# Side-chain changes in a minibinder against a STAS/SEC14 domain-containing protein

The target was a STAS/SEC14 domain-containing protein from Verrucomicrobiota.

Target sequence: MPYRISWKPHYVIFQYYGCVTSEDIIESNKQVYGDPRFDDLRWELVNFDQTESVAFRPQDIRLIAFMDKAAAHSNPHITIAFVGKTEVLDEAVKAYDSAGAHPSWQTVHFDSEDEAIKYITQS

Starting minibinder: MSGITREEAREQIEEAEERFLRRSRKWRRAYEGSTSEEDLAGMALVIQIMREHFESRVEEILSQ

Predicted structure:
């Protein structure tokens, strides 16, 4: 499976491996948004350190942005901890931003998962 | 039923159902009065995701 979801008391970790498709992002998001524990989350840690490439369809990027906007109505308190280099995702990020989805979720970047976890758990 | 009793299973299903219904009411309330087709489609999509998760939880409970 090209991703793993790990639930923690105050955050959830998405880990993505190898070649990640937009379907992988949609499926992983569905698992989290559908879970009642989503309502109490304050952080989502998204880890792309082991992602080597992406195969994202533009239509699916718009769907992902749309799903995030809808989810943020239910839980506007989430901060996204982004881990990994963004060069692999540059075009996808541009398409996501241009889709006009504006979830209330802020993004903070970290060099490693350990740094992100340390920051999340020290509060 | 080697993991739990029939009564325990019924109680877990009832708790899962109440959680699903409470979440879906909260989601619908957040969109109250909206006429945006995009917003209403987003609400419907997320409610369907919640329903599918609840249905999977029921299947898990019944397989115990």
């Amino acid at each position: 499976m090209p991703y793993r979801i790990s639930w923690k008391p105050h955050y959830v970790i998405f880990q993505y491996y190898g070649c990640v498709t937009s379907e992988d992002i949609i499926e992983s998001n569905k698992q989290v948004y559908g879970d009642p524990r989503f309502d109490d989350l304050r952080w989502e840690l998204v880890n792309f350190d082991q992602t080597e490439s992406v195969a994202f369809r533009p239509q699916d990027i718009r769907l992902i942005a749309f799903m995030d906007k809808a989810a943020a109505h239910s839980n506007p308190h989430i901060t996204i901890a982004f881990v990994g280099k963004t060069e692999v995702l540059d075009e996808a990020v541009k398409a996501y931003d241009s889709a006009g989805a504006h979830p209330s979720w802020q993004t903070v970047h970290f060099d490693s998962e350990d740094e992100a976890i340390k920051y999340i758990t020290q509060s | 039923m080697s993991g739990i009793t029939r009564e325990e299973a019924r109680e877990q299903i009832e708790e899962a159902e109440e959680r699903f219904l409470r979440r879906s009411r909260k989601w619908r309330r957040a969109y109250e009065g909206s006429t945006s087709e995009e917003d209403l489609a987003g609400m419907a999509l997320v409610i369907q995701i919640m329903r599918e998760h609840f249905e999977s939880r029921v299947e898990e409970i019944l397989s115990q």

All structures and binding outcomes described here were computed predictions, not measurements.

## 1. Arg23→Ser

Arg23, in the binder's first helix, hydrogen-bonded to the backbone of target Tyr33 and Gly34, lay against Pro36 and Asp39, and formed a salt bridge with that aspartate. With Arg23→Ser applied, predicted binding was greatly reduced.

The candidate could not be placed reliably on the target. Serine is short and uncharged, so it probably could neither reach the backbone nor replace the salt bridge. The starting sequence remained the working design.

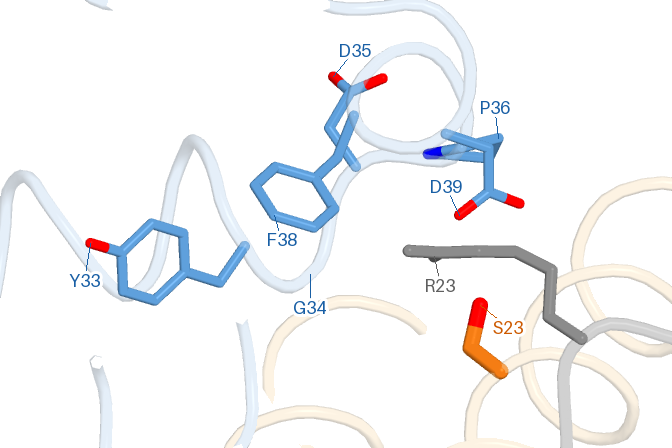
Binder Arg23→Ser, with the old side chain in gray, the new one in orange, and target Tyr33, Gly34, Pro36, Asp39 and their neighbors in blue. Here and below, any dashes link polar atoms that lie close in one sampled model; the text follows the consensus of the predictions, so the two can differ.

## 2. Arg19→Val + Gly42→Ile

Binder Arg19 rested on target Pro36, while Gly42, in the binder's second helix, only grazed target Phe66 and Ala70. If both changes were made, the prediction indicated, binding would be largely untouched.

Val19 kept the proline contact, and Ile42 settled against target Phe66, Lys69 and Ala70. The added packing brought no evident net gain, although opposing effects of the two changes could not be excluded. Neither was kept.

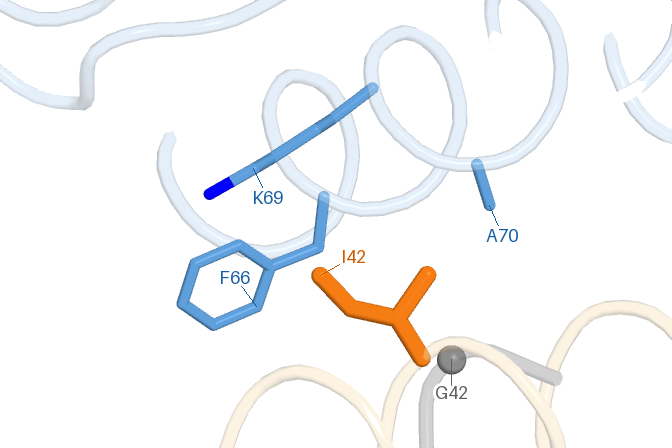
Binder Gly42→Ile beside target Phe66, Lys69 and Ala70.

## 3. Trp27→Tyr

Trp27, in the binder's first helix, leaned on Ala70, Ala71 and Ser74 in a helical stretch of the target. Carrying Trp27→Tyr, the binder was predicted to engage the target far more readily.

The tyrosine hydrogen-bonded to the backbone of target Ala70 and lay against His73 and Ser74. Elsewhere, binder Ile49 gained contact with target Tyr33. The smaller ring may have let the proteins seat together better, and the new hydrogen bond was not necessarily the cause. This candidate became the working design.

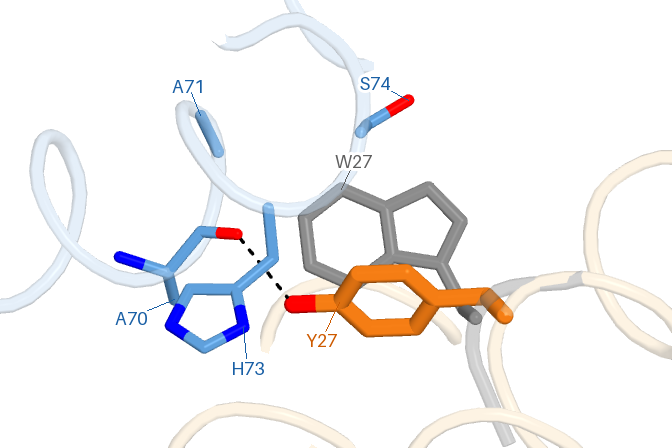
Binder Trp27→Tyr among target Ala70, Ala71, His73 and Ser74.

## 4. Arg23→Glu

Binder Arg23 still linked the backbone of target Tyr33 and Gly34 with Pro36 and Asp39. Should glutamate take its place, recognition of the target was expected to deteriorate sharply.

No dependable binding arrangement emerged. Glutamate cannot donate hydrogen bonds to backbone carbonyls, and its negative charge would likely be repelled by target Asp39. The arginine stayed.

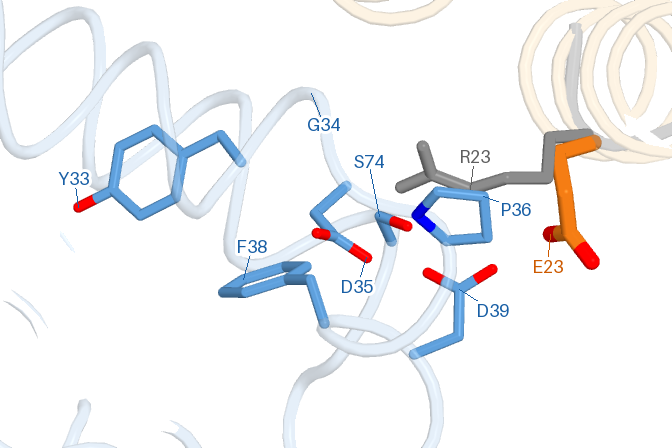
Binder Arg23→Glu, superimposed on the earlier design's pose, near target Tyr33, Gly34, Pro36 and Asp39.

## 5. Ala41→Trp

Ala41, in the binder's second helix, made only glancing contact with target Phe66. The Ala41→Trp variant showed computed binding on par with the working design.

Despite its size, tryptophan also just brushed the phenylalanine, suggesting that this position offered little opportunity to bury a ring. A salt bridge appeared between binder Glu38 and target Lys69 without evident benefit. The change was set aside.

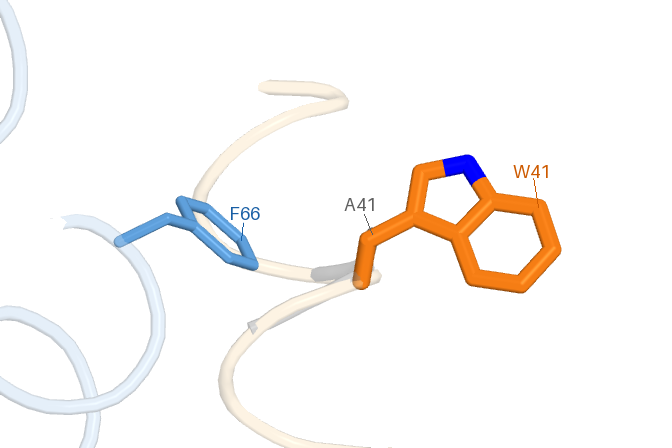
Binder Ala41→Trp next to target Phe66.

## 6. Met50→Glu

Met50, also in the binder's second helix, lightly touched target Gly34 and Ser74. Met50→Glu amounted to a severe downgrade in predicted binding.

The candidate had no well-defined position on the target, a result that methionine's sparse contacts did not explain. Possibly the change put a charge where water could not stabilize it, or disturbed the packing of the binder's own helices. Methionine was retained.

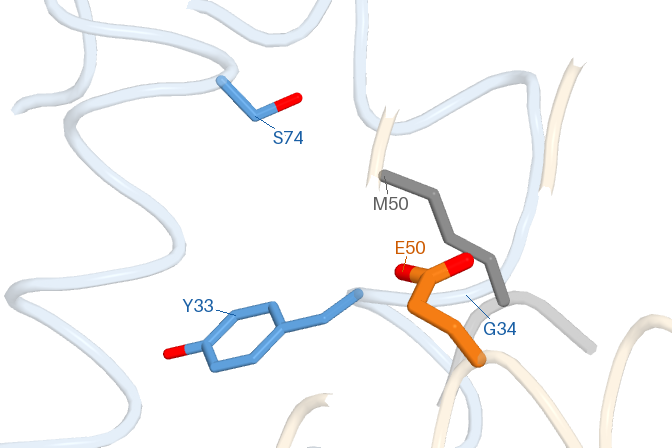
Binder Met50→Glu with target Tyr33, Gly34 and Ser74.

## 7. His53→Thr

His53, farther along the binder's second helix, sat against target Gly34 and Asp35, hydrogen-bonding to the glycine's backbone and to the aspartate. With His53→Thr applied, modelled binding was reduced.

Threonine touched only Gly34 and made neither hydrogen bond, probably because it was too short to reach as histidine had toward the target loop at Asp35. A salt bridge gained between binder Glu38 and target Lys69 did not make up the loss, and the change was dropped.

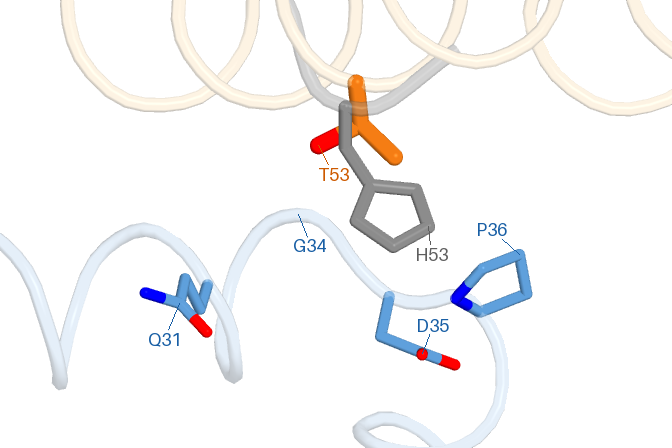
Binder His53→Thr near target Gln31, Gly34, Asp35 and Pro36.

## 8. Glu38→Leu

Glu38, early in the binder's second helix, lay against target Phe66. If it were replaced by leucine, binding was expected to stay about the same.

Leucine met the same ring. The methylene groups of glutamate may already have supplied what nonpolar contact this position could offer, leaving little for a more hydrophobic residue to add. The working design kept Glu38.

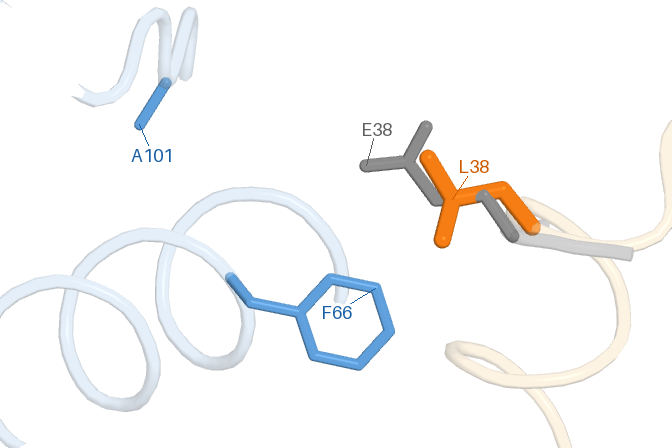
Binder Glu38→Leu with target Phe66 and Ala101.

## 9. Ile49→Ala

Ile49, in the binder's second helix, pressed against target Lys30 and Tyr33. Bearing Ile49→Ala, the binder was computed to bind the target more readily.

Alanine kept only the Lys30 contact, and the surrounding interface shifted. Binder Tyr27 traded target His73 for Ala71, binder Tyr31 reached target Ala70, and binder Glu38 formed a salt bridge with target Arg62. Meanwhile, binder Val46 left target Ala70, and binder His53 lost its hydrogen bond to the backbone of target Gly34.

Removing a bulky, branched side chain plausibly allowed a better overall fit, even at the cost of individual contacts. This candidate became the working design.

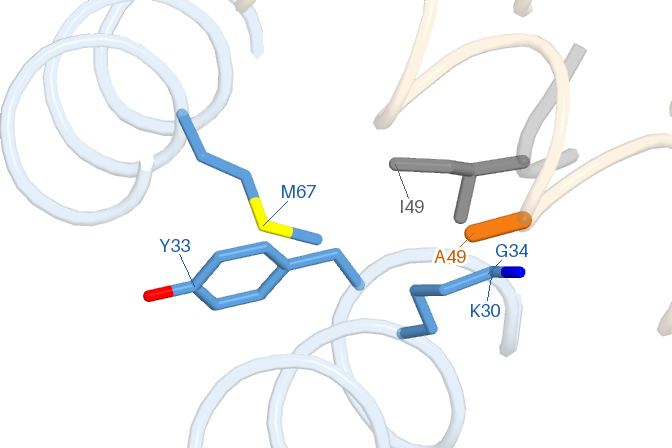
Binder Ile49→Ala facing target Lys30, Tyr33, Gly34 and Met67.

## 10. Arg19→Thr + Ala30→Ile

On the first helix, binder Arg19 touched target Pro36, and binder Ala30 touched target His73. Should both changes be made, recognition of the target was predicted to improve.

Each new residue kept its predecessor's partner. Binder Lys26 gained a hydrogen bond to the backbone of target His73. Binder Tyr27 regained that histidine and hydrogen-bonded to target Ser74, giving up its packing against Ala71 and Ser74, while binder Val46 lost contact with target Tyr33.

Isoleucine may have covered the histidine more fully, but neither change was tested alone, so the credit belonged to the pair. Both entered the working design.

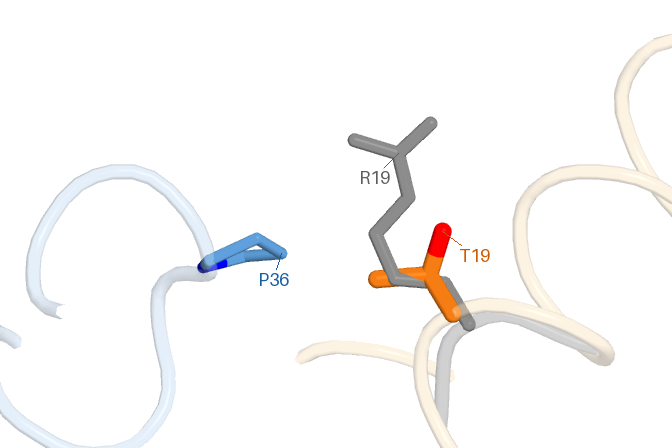
Binder Arg19→Thr beside target Pro36.

## 11. Glu52→Arg

Glu52, in the binder's second helix, formed a salt bridge with target Lys30. The Glu52→Arg variant was predicted to bind about as well as the working design.

Arginine paired instead with target Glu27, but also lay against the like-charged Lys30, which lost its contact with binder Gln48. The new attraction presumably just offset these costs. The change was not carried forward.

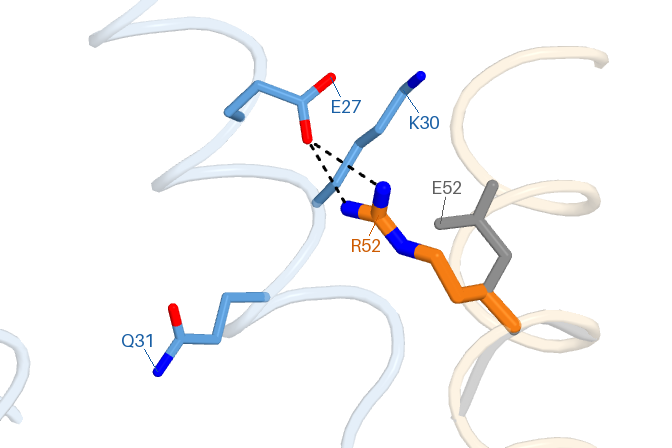
Binder Glu52→Arg near target Glu27, Lys30 and Gln31.

## 12. Tyr27→Ile + Tyr31→Phe

Both binder tyrosines contacted target Ala70 and His73, and Tyr27 also hydrogen-bonded to the target's Ala70 backbone and Ser74. Together, the changes were best regarded as neutral for predicted binding.

Ile27 rested on target His73 and Ser74 without either hydrogen bond, and Phe31 kept its predecessor's contacts. Binder Lys26 lost its bond to the target His73 backbone. The hydroxyl groups thus appeared dispensable, suggesting that the earlier gain at position 27 owed more to shedding tryptophan's bulk. The working design retained both tyrosines.

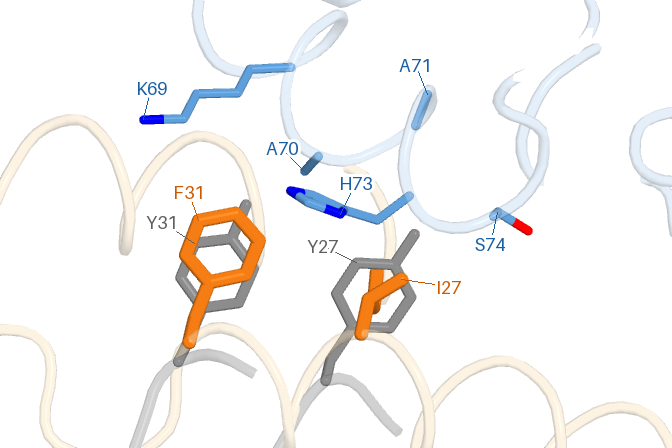
Binder Tyr27→Ile + Tyr31→Phe along target Lys69, Ala70, Ala71, His73 and Ser74.

## 13. Thr19→Val

Binder Thr19 sat against target Pro36. With Thr19→Val applied, computed binding was maintained.

Valine, similar in shape but with a methyl in place of the hydroxyl, made the same contact. Simple packing against the proline seemed sufficient, as arginine, threonine and valine had all provided it. Threonine stayed.

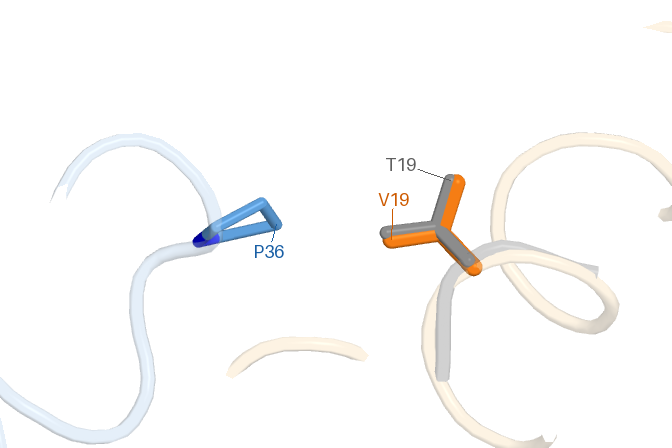
Binder Thr19→Val next to target Pro36.

## 14. Arg22→Asp

Arg22, in the binder's first helix, had no lasting contact with the target. If it became aspartate, predicted binding would be essentially unaffected.

Aspartate found no steady partner either. Charge reversal was probably tolerated because this side chain, unlike its neighbor Arg23, lay outside the interface. The change was not adopted.

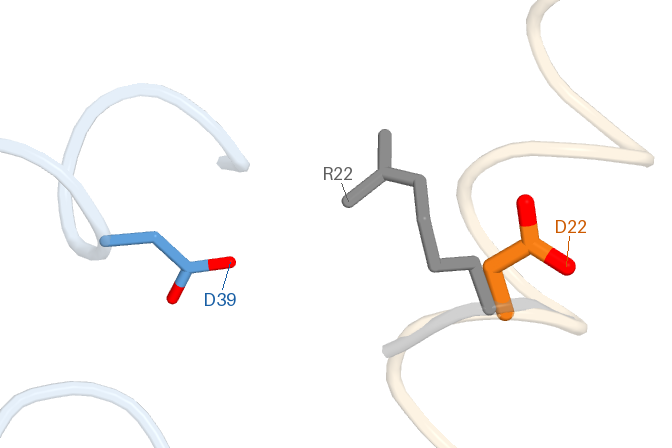
Binder Arg22→Asp shown with target Asp39.

## 15. Glu38→Gln

By now, binder Glu38 both touched target Phe66 and paired with target Arg62. Given Glu38→Gln, the binder was expected to bind much as before.

Glutamine preserved the ring contact but lost the salt bridge. That ion pair apparently contributed little, as is common when water competes for the charges. The working design was unchanged.

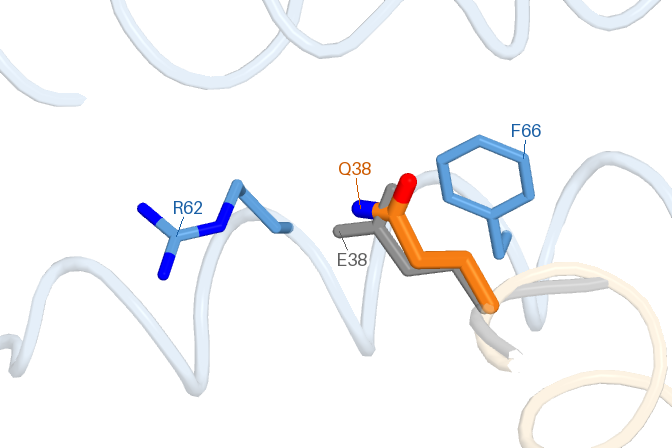
Binder Glu38→Gln with target Arg62 and Phe66.

## 16. Arg23→Tyr + Ile30→Arg

Binder Arg23 held the backbone of target Tyr33 and Gly34, touched Pro36 and paired with Asp39, while binder Ile30 lay on target His73. Should both be replaced, recognition was predicted to deteriorate greatly.

Tyr23 still touched target Pro36 and Asp39, but without the hydrogen bonds or salt bridge. Arg30 kept the contact with target His73 and bonded to its backbone, as binder Lys26 ceased to do. Binder Val46 lost target Met67, and binder Glu52 approached the like-charged target Glu27.

Losing Arg23 was the likeliest cause, given the serine and glutamate candidates, though Arg30 may have contributed. Neither change was kept.

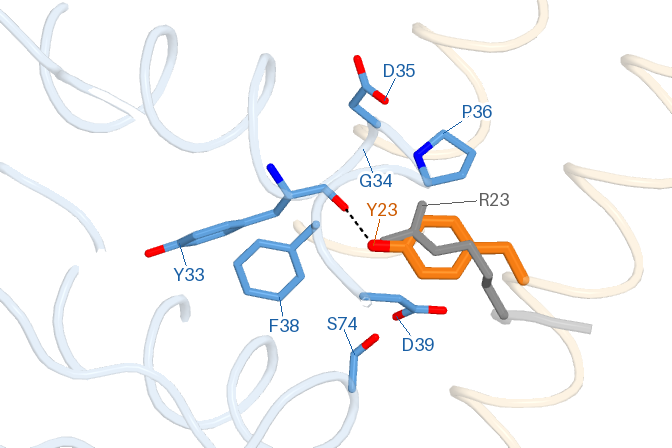
Binder Arg23→Tyr near target Tyr33, Gly34, Pro36 and Asp39.

## The resulting design and the target's preferences

The best design overall was candidate 10, carrying Arg19→Thr + Trp27→Tyr + Ala30→Ile + Ile49→Ala. It was predicted to bind far better than the start, and its interface was modelled with confidence.

Final sequence: MSGITREEAREQIEEAEETFLRRSRKYRRIYEGSTSEEDLAGMALVIQAMREHFESRVEEILSQ

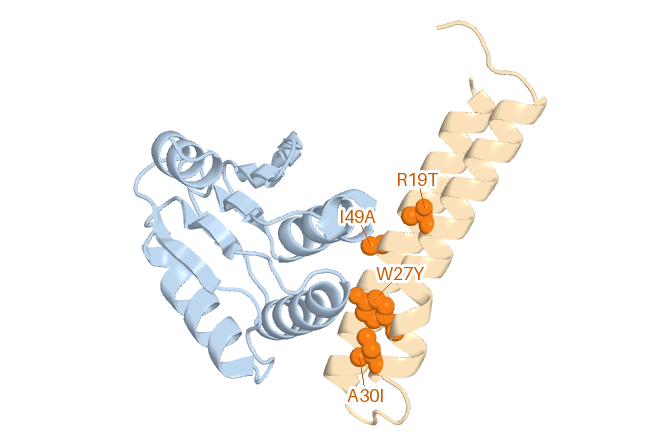
The whole final complex, with the target in pale blue, the binder in pale orange, and side chains that differ from the start as orange spheres.

The predictions strongly favored arginine at binder position 23, where one side chain joined the backbone of target Tyr33 and Gly34 to the charge of Asp39. They also favored histidine over threonine at binder position 53, beside target Asp35, and methionine over glutamate at binder position 50.

Elsewhere, they seemed to reward fit. Against target Ala70, His73 and Ser74, binder position 27 did better with tyrosine than tryptophan, and isoleucine served equally when paired with Phe31. Binder position 49, facing target Lys30, preferred a small alanine, and binder Thr19 and Ile30 were favored as a pair. Binder Leu45 and Val46 covered a nonpolar patch around target Met67, but were never varied.

The changes to avoid, by these predictions, were replacing Arg23, shortening His53, placing an acid at position 50, and restoring bulk at 27 or 49. Extra hydrophobic surface near target Phe66 and altered charges at binder positions 22, 38 and 52 were tolerated, but offered no expected gain.